Biochemist: A tryptophan sits on one strand of this site, its broad aromatic ring offering a surface for a binder to pack against. The target is a DUF1795 domain-containing protein from Acetobacteraceae.

The target sequence is MSLQGMTITCPEGWRDASMLIVSASAPSPSGLTPNLVITRETLSDSLPEDRIERLHEFVDRQIDQMETALADFREVSLRRATSARLTVELTIAWTSGGVPVTQSITYAYAGEKTVVISTATASQDHFSEIEPQFTKILQSFRIT

The starting minibinder, 63 residues with two helices, is MEISDEEELREFFRFLRIIATSIYAALSGESPDERAEEFLEILLEIVYRFLKKLEERRRRRRR

Backbone model:
């Protein structure tokens, strides 16, 4: 399924700041709607030149910000990149307005200095139930 | 590696964009008016925590 069949032109002097968002059609029992956000980020020149070290430093900085800014933050798991698999997978837990949430975040290169970040969000008590749907959506995602 | 305050702010803004979008999507439903205040309160706390970190770090550097 393509999203809305929409395209636009990004001329010189403009940059692609686009975001893809998909949401479940119904909220979970907690009242939170499971969703997946996909963004593209250009990595800073201040990061290491080695691609694996660059991705890891970028993610480590993101985790530091999460620890600072997110209530009751906990790093649930972290799978680092290798030369065979240039992807970092991070799962976090935190409390959003009194509701415990889980986010599963994937960081993958989409160009020399460009990373695609997917962020799957659901309440903690519903995440494992919805997780196969997140996986299916991500398997359908293509960069052309 | 040490990063500048300007670079840290840019990285936080990019983080905030993602987290705000995911929270907004999570709270979007049939009663948006009731969820709007909740959304703003969550964002305010996130921003407040970050700004408090910056202020504490500025104090340490002045010593």
């Amino acid at each position: 399924m393509s999203l809305q069949g929409m395209t636009i032109t990004c001329p010189e002097g403009w940059r692609d700041a686009s975001m893809l968002i998909v949401s479940a059609s119904a909220p979970s029992p907690s009242g939170l709607t499971p969703n997946l956000v996909i963004t593209r980020e250009t990595l800073s020149d201040s990061l290491p030149e080695d691609r694996i070290e660059r991705l890891h430093e970028f993610v480590d900085r993101q985790i530091d910000q999460m620890e600072t800014a997110l209530a009751d933050f906990r790093e649930v798991s972290l799978r680092r990149a290798t030369s065979a698999r240039l992807t970092v997978e991070l799962t976090i837990a935190w409390t959003s307005g009194g509701v415990p949430v889980t986010q599963s975040i994937t960081y993958a290169y989409a160009g020399e200095k460009t990373v695609v970040i997917s962020t799957a969000t659901a309440s903690q008590d519903h995440f494992s139930e919805i997780e196969p749907q997140f996986t299916k959506i991500l398997q359908s995602f293509r960069i052309t | 590696m040490e990063i500048s305050d300007e670079e840290e702010l840019r990285e936080f803004f990019r983080f905030l964009r993602i987290i705000a979008t995911s929270i907004y999507a999570a709270l979007s439903g049939e009663s948006p008016d009731e969820r709007a205040e909740e959304f703003l309160e969550i964002l305010l706390e996130i921003v407040y925590r970050f700004l408090k970190k910056l202020e504490e770090r500025r104090r340490r550097r002045r010593r």

Structural biologist: Every structure and outcome here is a prediction from modeled complexes, not a measurement. That tryptophan is the target's Trp94, and both binder helices touch it. Edits are always to the binder, and the residues they contact are the target's. Each design is compared with the template, the best design so far.

Biochemist: Take p.Glu7Arg, p.Glu8His, p.Ile23Val and p.Arg35Lys. Glu7 hydrogen-bonds to Ser44 and Ser46 and forms a salt bridge with Arg61. Glu8 grazes Gln65, Ile23 rests on Trp94, and Arg35 bonds to Gly31's backbone. How does affinity change?

Structural biologist: Probably very little, so the template stays. Arg7 puts a like charge beside Arg61 and Lys35 loses its contact, while His8 and Val23 keep their partners. The lost polar bonds seem dispensable in this combination.

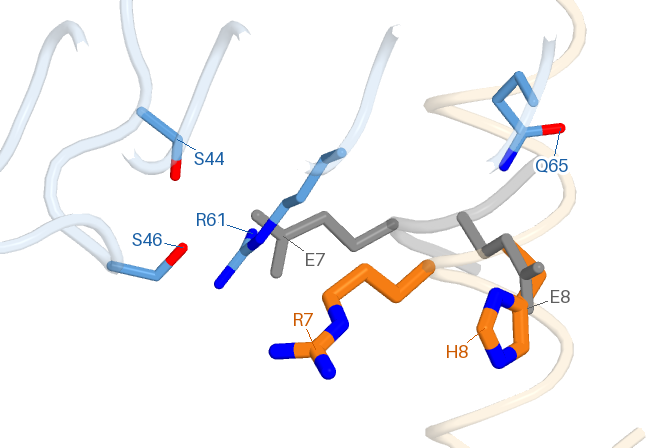
Edits p.Glu7Arg and p.Glu8His near target Ser44, Ser46, Arg61 and Gln65, with old side chains gray, new ones orange and target residues blue. These views use one predicted model apiece and draw its polar contacts as dashes; the discussion ignores those that don't recur across predictions.

Biochemist: What outcome is expected from p.Met1Leu, p.Glu11Arg, p.Ala25Leu and p.Ala26Val? Met1 skims Glu57 and Arg61, Glu11 pairs with Arg61, and Ala25 touches Asn35. Ala26 touches Leu32 and shares a backbone hydrogen bond with Thr33.

Structural biologist: Binding is likely impaired. Leu1 has no steady partner, Leu25 adds Ile21 and Val26 adds Thr121. Arg11 turns an attraction to Arg61 into a repulsion, a plausible cost, though no edit is isolated.

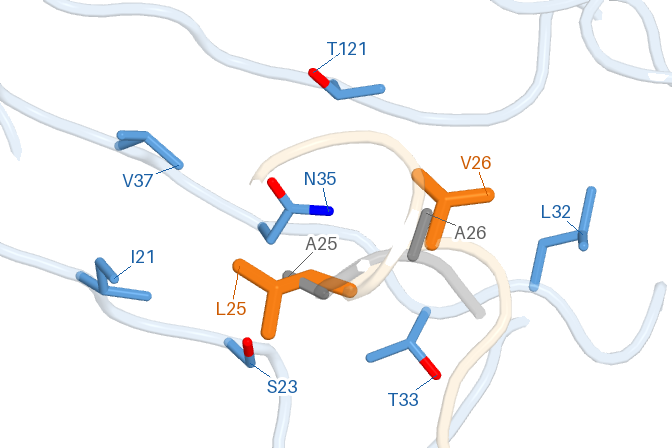
Edits p.Ala26Val and p.Ala25Leu near target Ile21, Leu32, Asn35 and Thr121.

Biochemist: Predict target engagement with p.Ile3Glu, p.Arg14Asn, p.Ala26Asn and p.Arg49Leu. Ile3 leans on Arg61, Arg14 pairs with Glu41 and bonds to Thr42's backbone, Ala26 meets Leu32 and Thr33, and Arg49 lies against Ala69 and Ala71.

Structural biologist: Probably much weaker. No reliable binding arrangement emerges, so there are no contacts to show which edit matters.

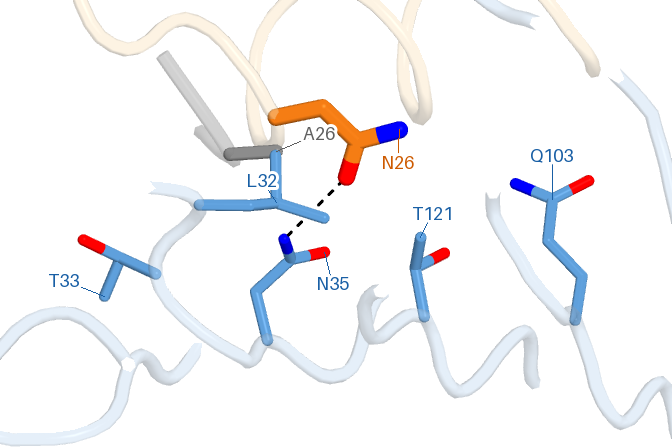
Edit p.Ala26Asn near target Leu32, Thr33 and Asn35.

Biochemist: Tell me if p.Ala26Gly, p.Arg35Gln, p.Glu37Arg and p.Val47Ala compromise binding. Ala26 contacts Leu32 and Thr33, Arg35 reaches Gly31, and the other two have no regular partner.

Structural biologist: Yes, predicted binding is compromised. Gly26 keeps the backbone bond but loses Leu32, and the other edited residues make no lasting contact. Glycine removes packing and tends to loosen helices, which may contribute.

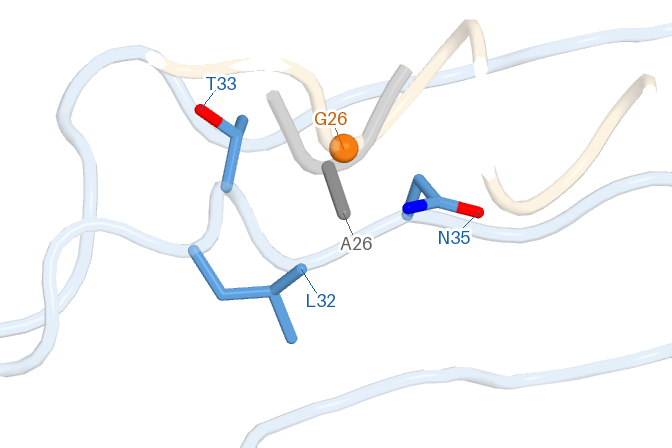
Edit p.Ala26Gly near target Leu32, Thr33 and Asn35.

Biochemist: How do p.Met1Leu, p.Glu7Gln, p.Arg17Leu and p.Ile23His affect affinity? Met1 and Glu7 lie by Arg61, Arg17 bonds to Ala17's backbone and packs against the target's Met19, and Ile23 touches Trp94.

Structural biologist: They probably lower it sharply, and the binder's placement becomes uncertain. Leucine cannot supply Arg17's side-chain hydrogen bond, and histidine may fit poorly by Trp94, but both explanations are guesses.

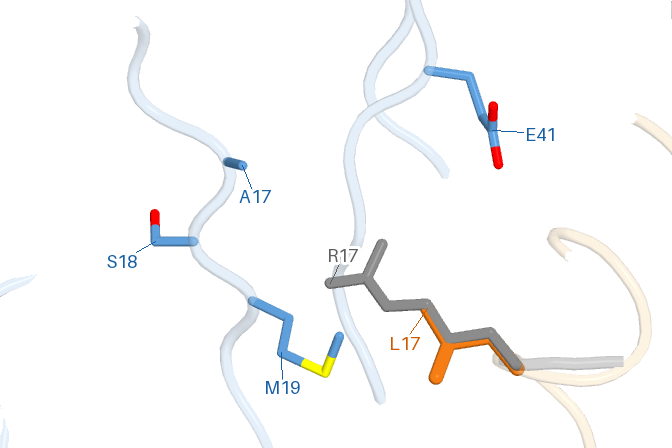
Edit p.Arg17Leu near target Ala17, Met19 and Glu41.

Biochemist: Give the expected result of p.Ile23Arg, p.Leu27Tyr, p.Arg35Lys and p.Phe50Leu. The old residues touch Trp94, Leu32, Gly31 and Thr68 respectively, Leu27 and Phe50 only lightly.

Structural biologist: Binding is likely far poorer, with no trustworthy model of the complex. Lys35 appeared in a tolerated design, so suspicion falls on the others, perhaps the long, charged Arg23 beside Trp94.

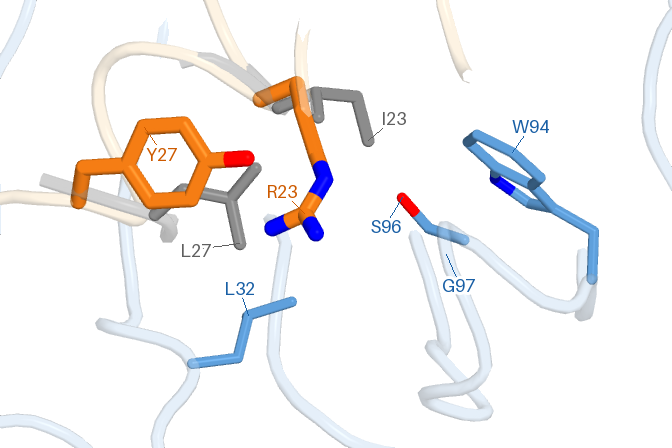
Edits p.Ile23Arg and p.Leu27Tyr near target Leu32, Trp94 and Ser96.

Biochemist: What does p.Arg49Ile alone do to engagement? The arginine lies along Ala69 and Ala71.

Structural biologist: It probably weakens it. Ile49 touches Thr68 and Ala69 but no longer Ala71. Arginine's long, flexible stem may span the end of this target helix better than a short, branched side chain.

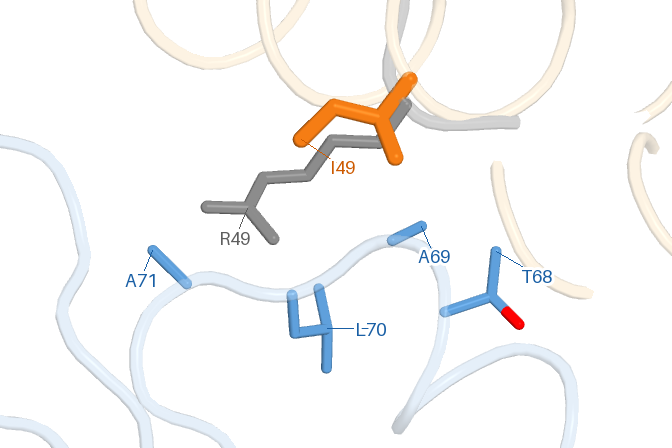
Edit p.Arg49Ile near target Thr68, Ala69 and Ala71.

Biochemist: Does p.Ala26Met compromise binding? That alanine sits against Leu32, its backbone bonded to Thr33.

Structural biologist: No, binding is predicted to stay intact, with no clear gain. Met26 keeps those contacts and reaches Val101, while binder Ser22 loses its bond to Gln103. There seems to be room for a flexible nonpolar chain.

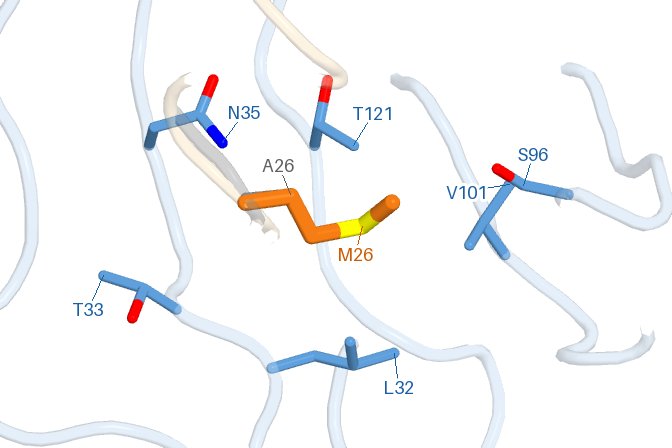
Edit p.Ala26Met near target Leu32, Thr33 and Val101.

Biochemist: How does affinity respond to p.Glu7Arg, p.Ile19Val, p.Thr21Ser and p.Ile46Tyr? Glu7 pairs with Arg61 and Ile19 touches Trp94. Thr21 nestles against the target's Met19, Ile21 and Val37, and Ile46 against Leu70 and Trp94.

Structural biologist: It probably falls steeply, and no convincing complex forms. Val19 and Ser21 each remove a carbon while Tyr46 adds a bulky ring, so the nonpolar fit may suffer in several places.

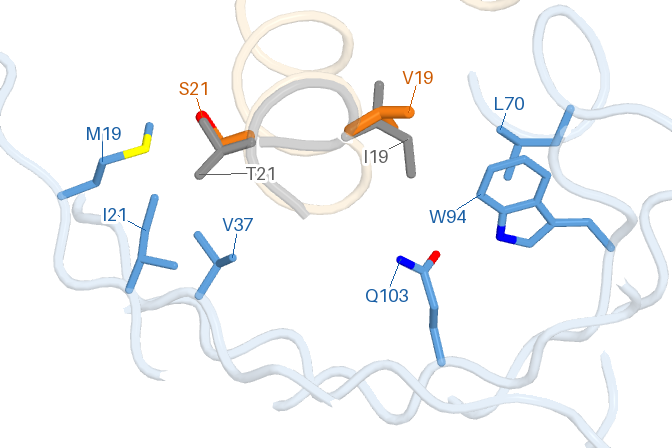
Edits p.Thr21Ser and p.Ile19Val near target Met19, Ile21, Val37 and Trp94.

Biochemist: What is expected of p.Glu7Leu by itself? Glu7 bonds to Ser44, Ser46 and Arg61.

Structural biologist: Binding is likely comparable to the template's. Leu7 only brushes Ser46, and binder Ile3 slips off Arg61. The glutamate's bonds may be worth little because water competes for the same groups.

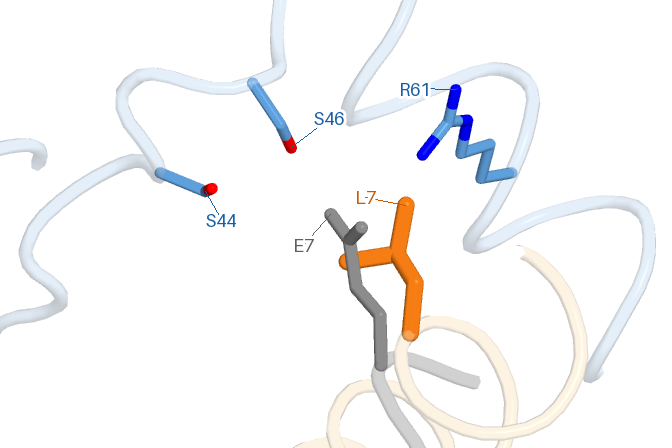
Edit p.Glu7Leu near target Ser44, Ser46 and Arg61.

Biochemist: Predict the consequence of p.Ser22Arg. The serine hydrogen-bonds to Gln103 and has a backbone bond with Asn35.

Structural biologist: Probably far weaker engagement, without a dependable placement. The Met26 design loses the Gln103 bond harmlessly, so the likelier problem is fitting a large, charged residue where the helix lies close to the target's strands.

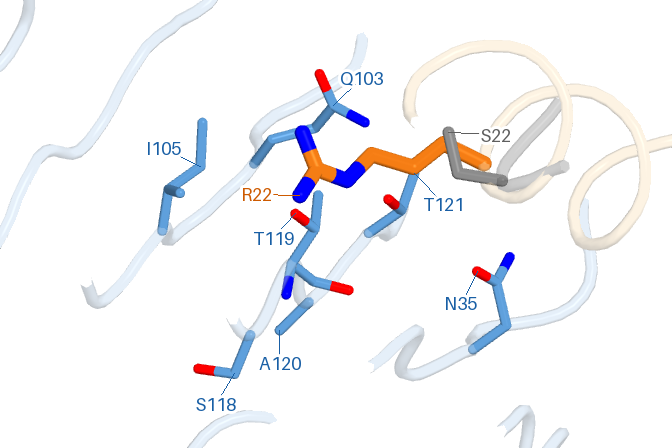
Edit p.Ser22Arg laid onto the template's pose, near target Asn35, Gln103 and Thr119.

Biochemist: Is binding compromised by p.Glu7Asp, p.Phe12Met, p.Ile19Leu and p.Ala26Lys? The original residues contact Arg61, Gln65, Trp94 and Leu32 respectively.

Structural biologist: Yes, severely, by prediction, and the binder finds no settled position. Position 7 has been forgiving, so reshaped packing at 12 or 19, or a charge beside Leu32, seems more suspect.

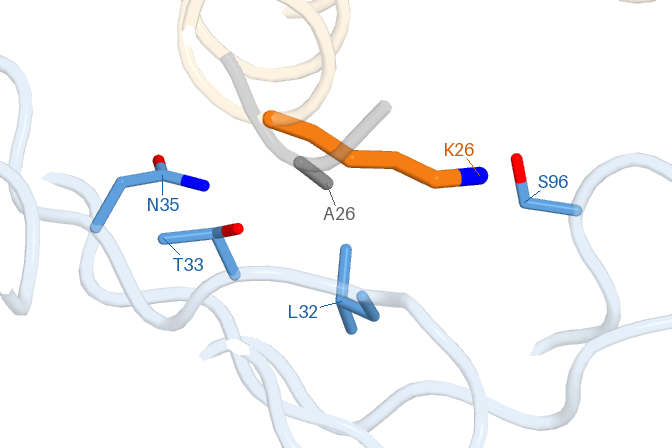
Edit p.Ala26Lys near target Leu32, Thr33 and Asn35.

Biochemist: How does p.Ile18Thr change affinity? Ile18 packs against Ile117 and Thr119.

Structural biologist: It probably leaves it unchanged. Thr18 just skims Thr39 and Thr119. Threonine keeps the branched shape and may suit these partly polar neighbors well enough to offset the lost packing.

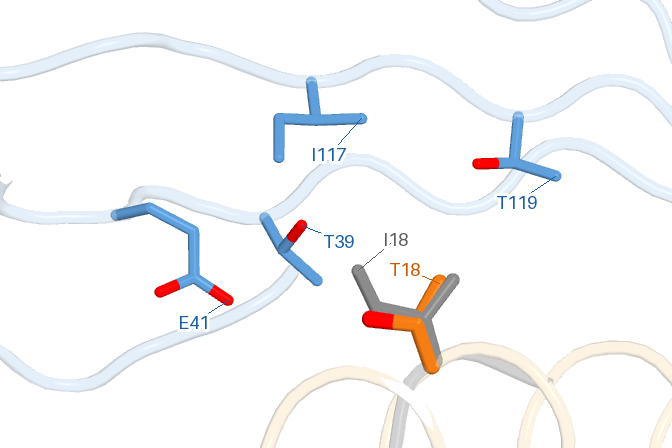
Edit p.Ile18Thr near target Thr39, Ile117 and Thr119.

Biochemist: Report the expected outcome of p.Leu27Ile, p.Glu38Val, p.Ile46Ala and p.Arg49Gln. Leu27 grazes Leu32 and Glu38 grazes Gly97. Ile46 covers Leu70 and Trp94, and Arg49 covers Ala69 and Ala71.

Structural biologist: Binding is likely much impaired, and the modeled position is unreliable. Shortening both 46 and 49 could strip away much of the second helix's grip, though the edits can't be separated.

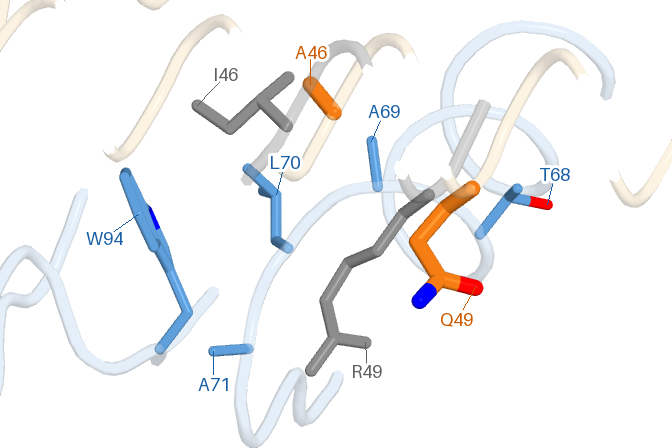
Edits p.Arg49Gln and p.Ile46Ala near target Ala69, Leu70, Ala71 and Trp94.

Biochemist: What does p.Glu38Lys do to engagement? Glu38 makes only glancing contact with Gly97.

Structural biologist: It probably strengthens it, and this design becomes the template. Lys38 has no steady target partner. Binder Ser28 gains a hydrogen bond to Thr33, while Arg35 releases Gly31 and Thr21 releases Ile21. These shifts don't clearly explain the gain; the charge reversal may act indirectly.

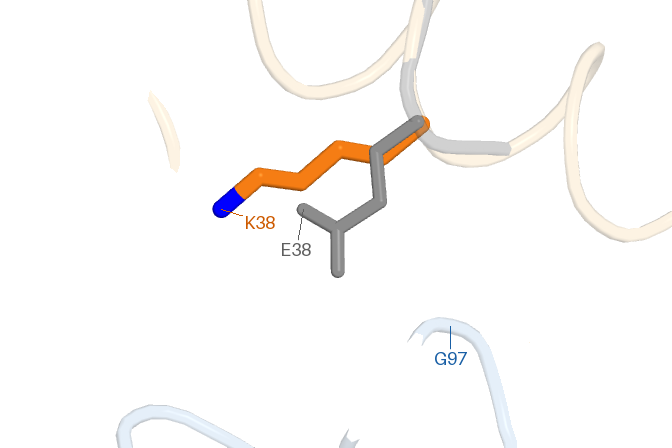
Edit p.Glu38Lys near target Gly97.

Biochemist: On that template, do p.Arg14Ser, p.Ile19Met, p.Ile23Thr and p.Gly29Asn compromise binding? Arg14 pairs with Glu41, both isoleucines touch Trp94, and Gly29 skims Thr33.

Structural biologist: They don't; they are predicted to strengthen it, and all four join Lys38 in the template. Ser14 hydrogen-bonds to Glu41, binder Met19 spans Leu70, Trp94 and Gln103, Thr23 has no stable contact, and Asn29 rests on Pro27. Binder Ser22 loses Gln103, and Arg17 loses a salt bridge to Glu41. Methionine's reach may fill the space around Trp94 better, but no single edit can take the credit.

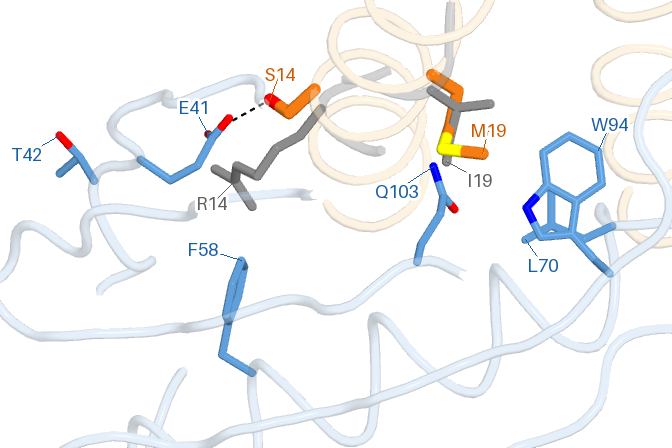
Edits p.Ile19Met and p.Arg14Ser near target Glu41, Leu70, Trp94 and Gln103.

Biochemist: How do p.Glu7His, p.Glu8Gln, p.Ser14Asn and p.Ala25Leu alter affinity? Glu7 bonds to Ser44, Ser46 and Arg61, Glu8 has a backbone bond with Gln65, Ser14 bonds to Glu41, and Ala25 touches Asn35.

Structural biologist: They probably lower it. His7 keeps only Ser44, Gln8 lets go, Asn14 retains Glu41, and Leu25 adds Ile21. Binder Ile46 also loses Trp94, which may matter, but the cause is unresolved.

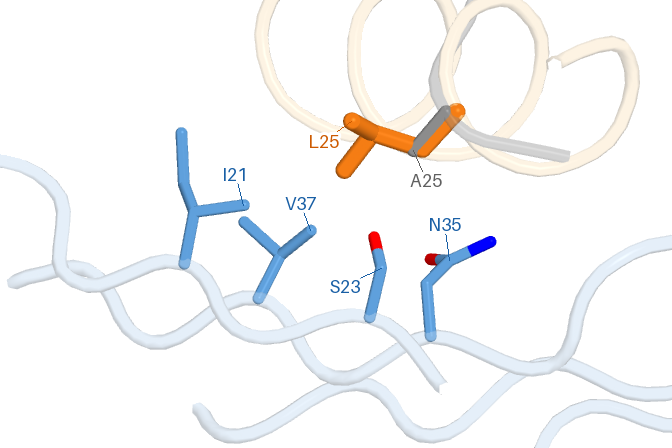
Edit p.Ala25Leu near target Ile21, Ser23 and Asn35.

Biochemist: What is expected from p.Ala25Tyr alone, replacing the small contact with Asn35?

Structural biologist: Binding is likely comparable, so the template keeps alanine. Tyr25 touches Ile21 as well as Asn35. Since a ring fits, size alone probably doesn't explain the results of the Leu25 designs.

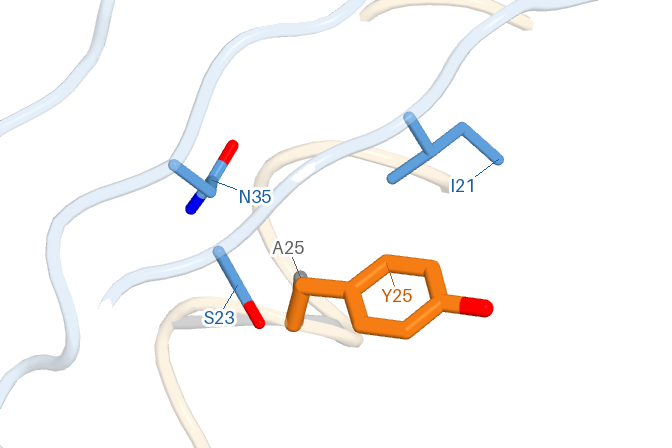
Edit p.Ala25Tyr near target Ile21, Ser23 and Asn35.

Biochemist: Predict engagement with p.Glu8Asp, p.Phe12Tyr, p.Ile46Met and p.Arg49Glu. Glu8 and Phe12 contact Gln65, Ile46 meets Leu70 and Trp94, and Arg49 meets Ala69 and Ala71.

Structural biologist: Probably much weaker. Tyr12 keeps Gln65, which Asp8 merely brushes. Met46 trades Trp94 for Ala69, and Glu49 touches only Thr68. The second helix's lost contacts are a plausible cause, consistent with the isolated edit at 49.

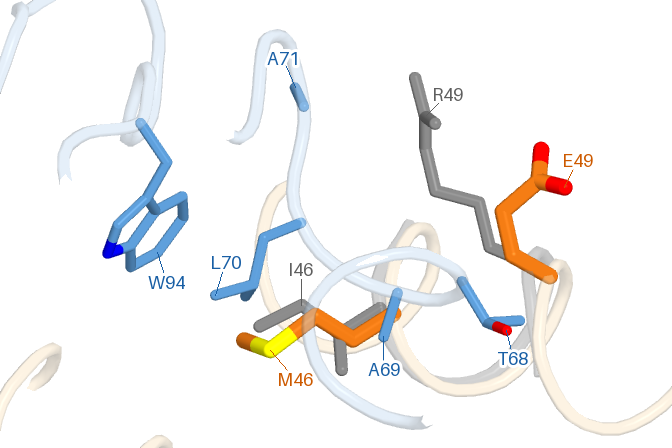
Edits p.Ile46Met and p.Arg49Glu near target Thr68, Ala69, Leu70 and Trp94.

Biochemist: Which design is best overall?

Structural biologist: The one carrying p.Arg14Ser, p.Ile19Met, p.Ile23Thr, p.Gly29Asn and p.Glu38Lys. It is predicted to bind far better than the start, with a confidently modeled interface.

Its sequence is MEISDEEELREFFSFLRIMATSTYAALSNESPDERAEKFLEILLEIVYRFLKKLEERRRRRRR

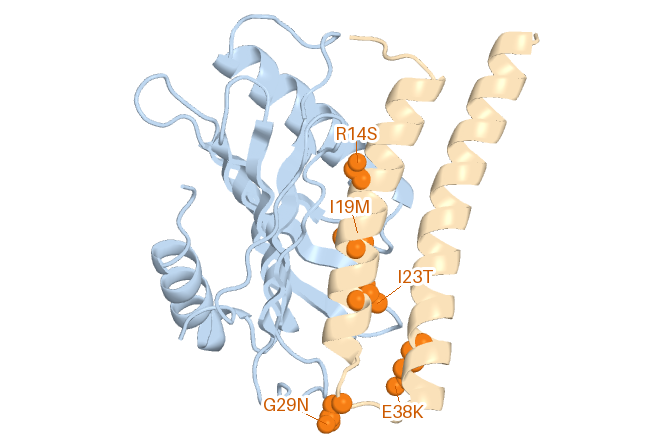
The whole final complex, with the target pale blue, the binder pale orange and side chains that differ from the start as orange spheres.

Biochemist: So what does this target want from a binder?

Structural biologist: The predictions favor nonpolar packing around the target's Trp94 and Leu70, supplied by binder Phe15, Met19, Ile42 and Ile46. Along the target's strands, they favor Thr21 against Ile21 and Val37, a small residue at 22, and the backbone bond from 26 to Thr33. They also favor the long Arg49 across Ala69 and Ala71, and lysine over glutamate at 38. The best design keeps Glu11 paired with Arg61 and a hydrogen-bonding serine at 14 facing Glu41.

Positions 7, 18, 25 and 26 each accept a quite different side chain without predicted gain. The clearest things to avoid are arginine at 22 and isoleucine at 49. With less certainty, because those edits come in groups, the predictions also disfavor replacing Ile46, a positive charge at 11, large polar residues at 23, and glycine or polar residues at 26.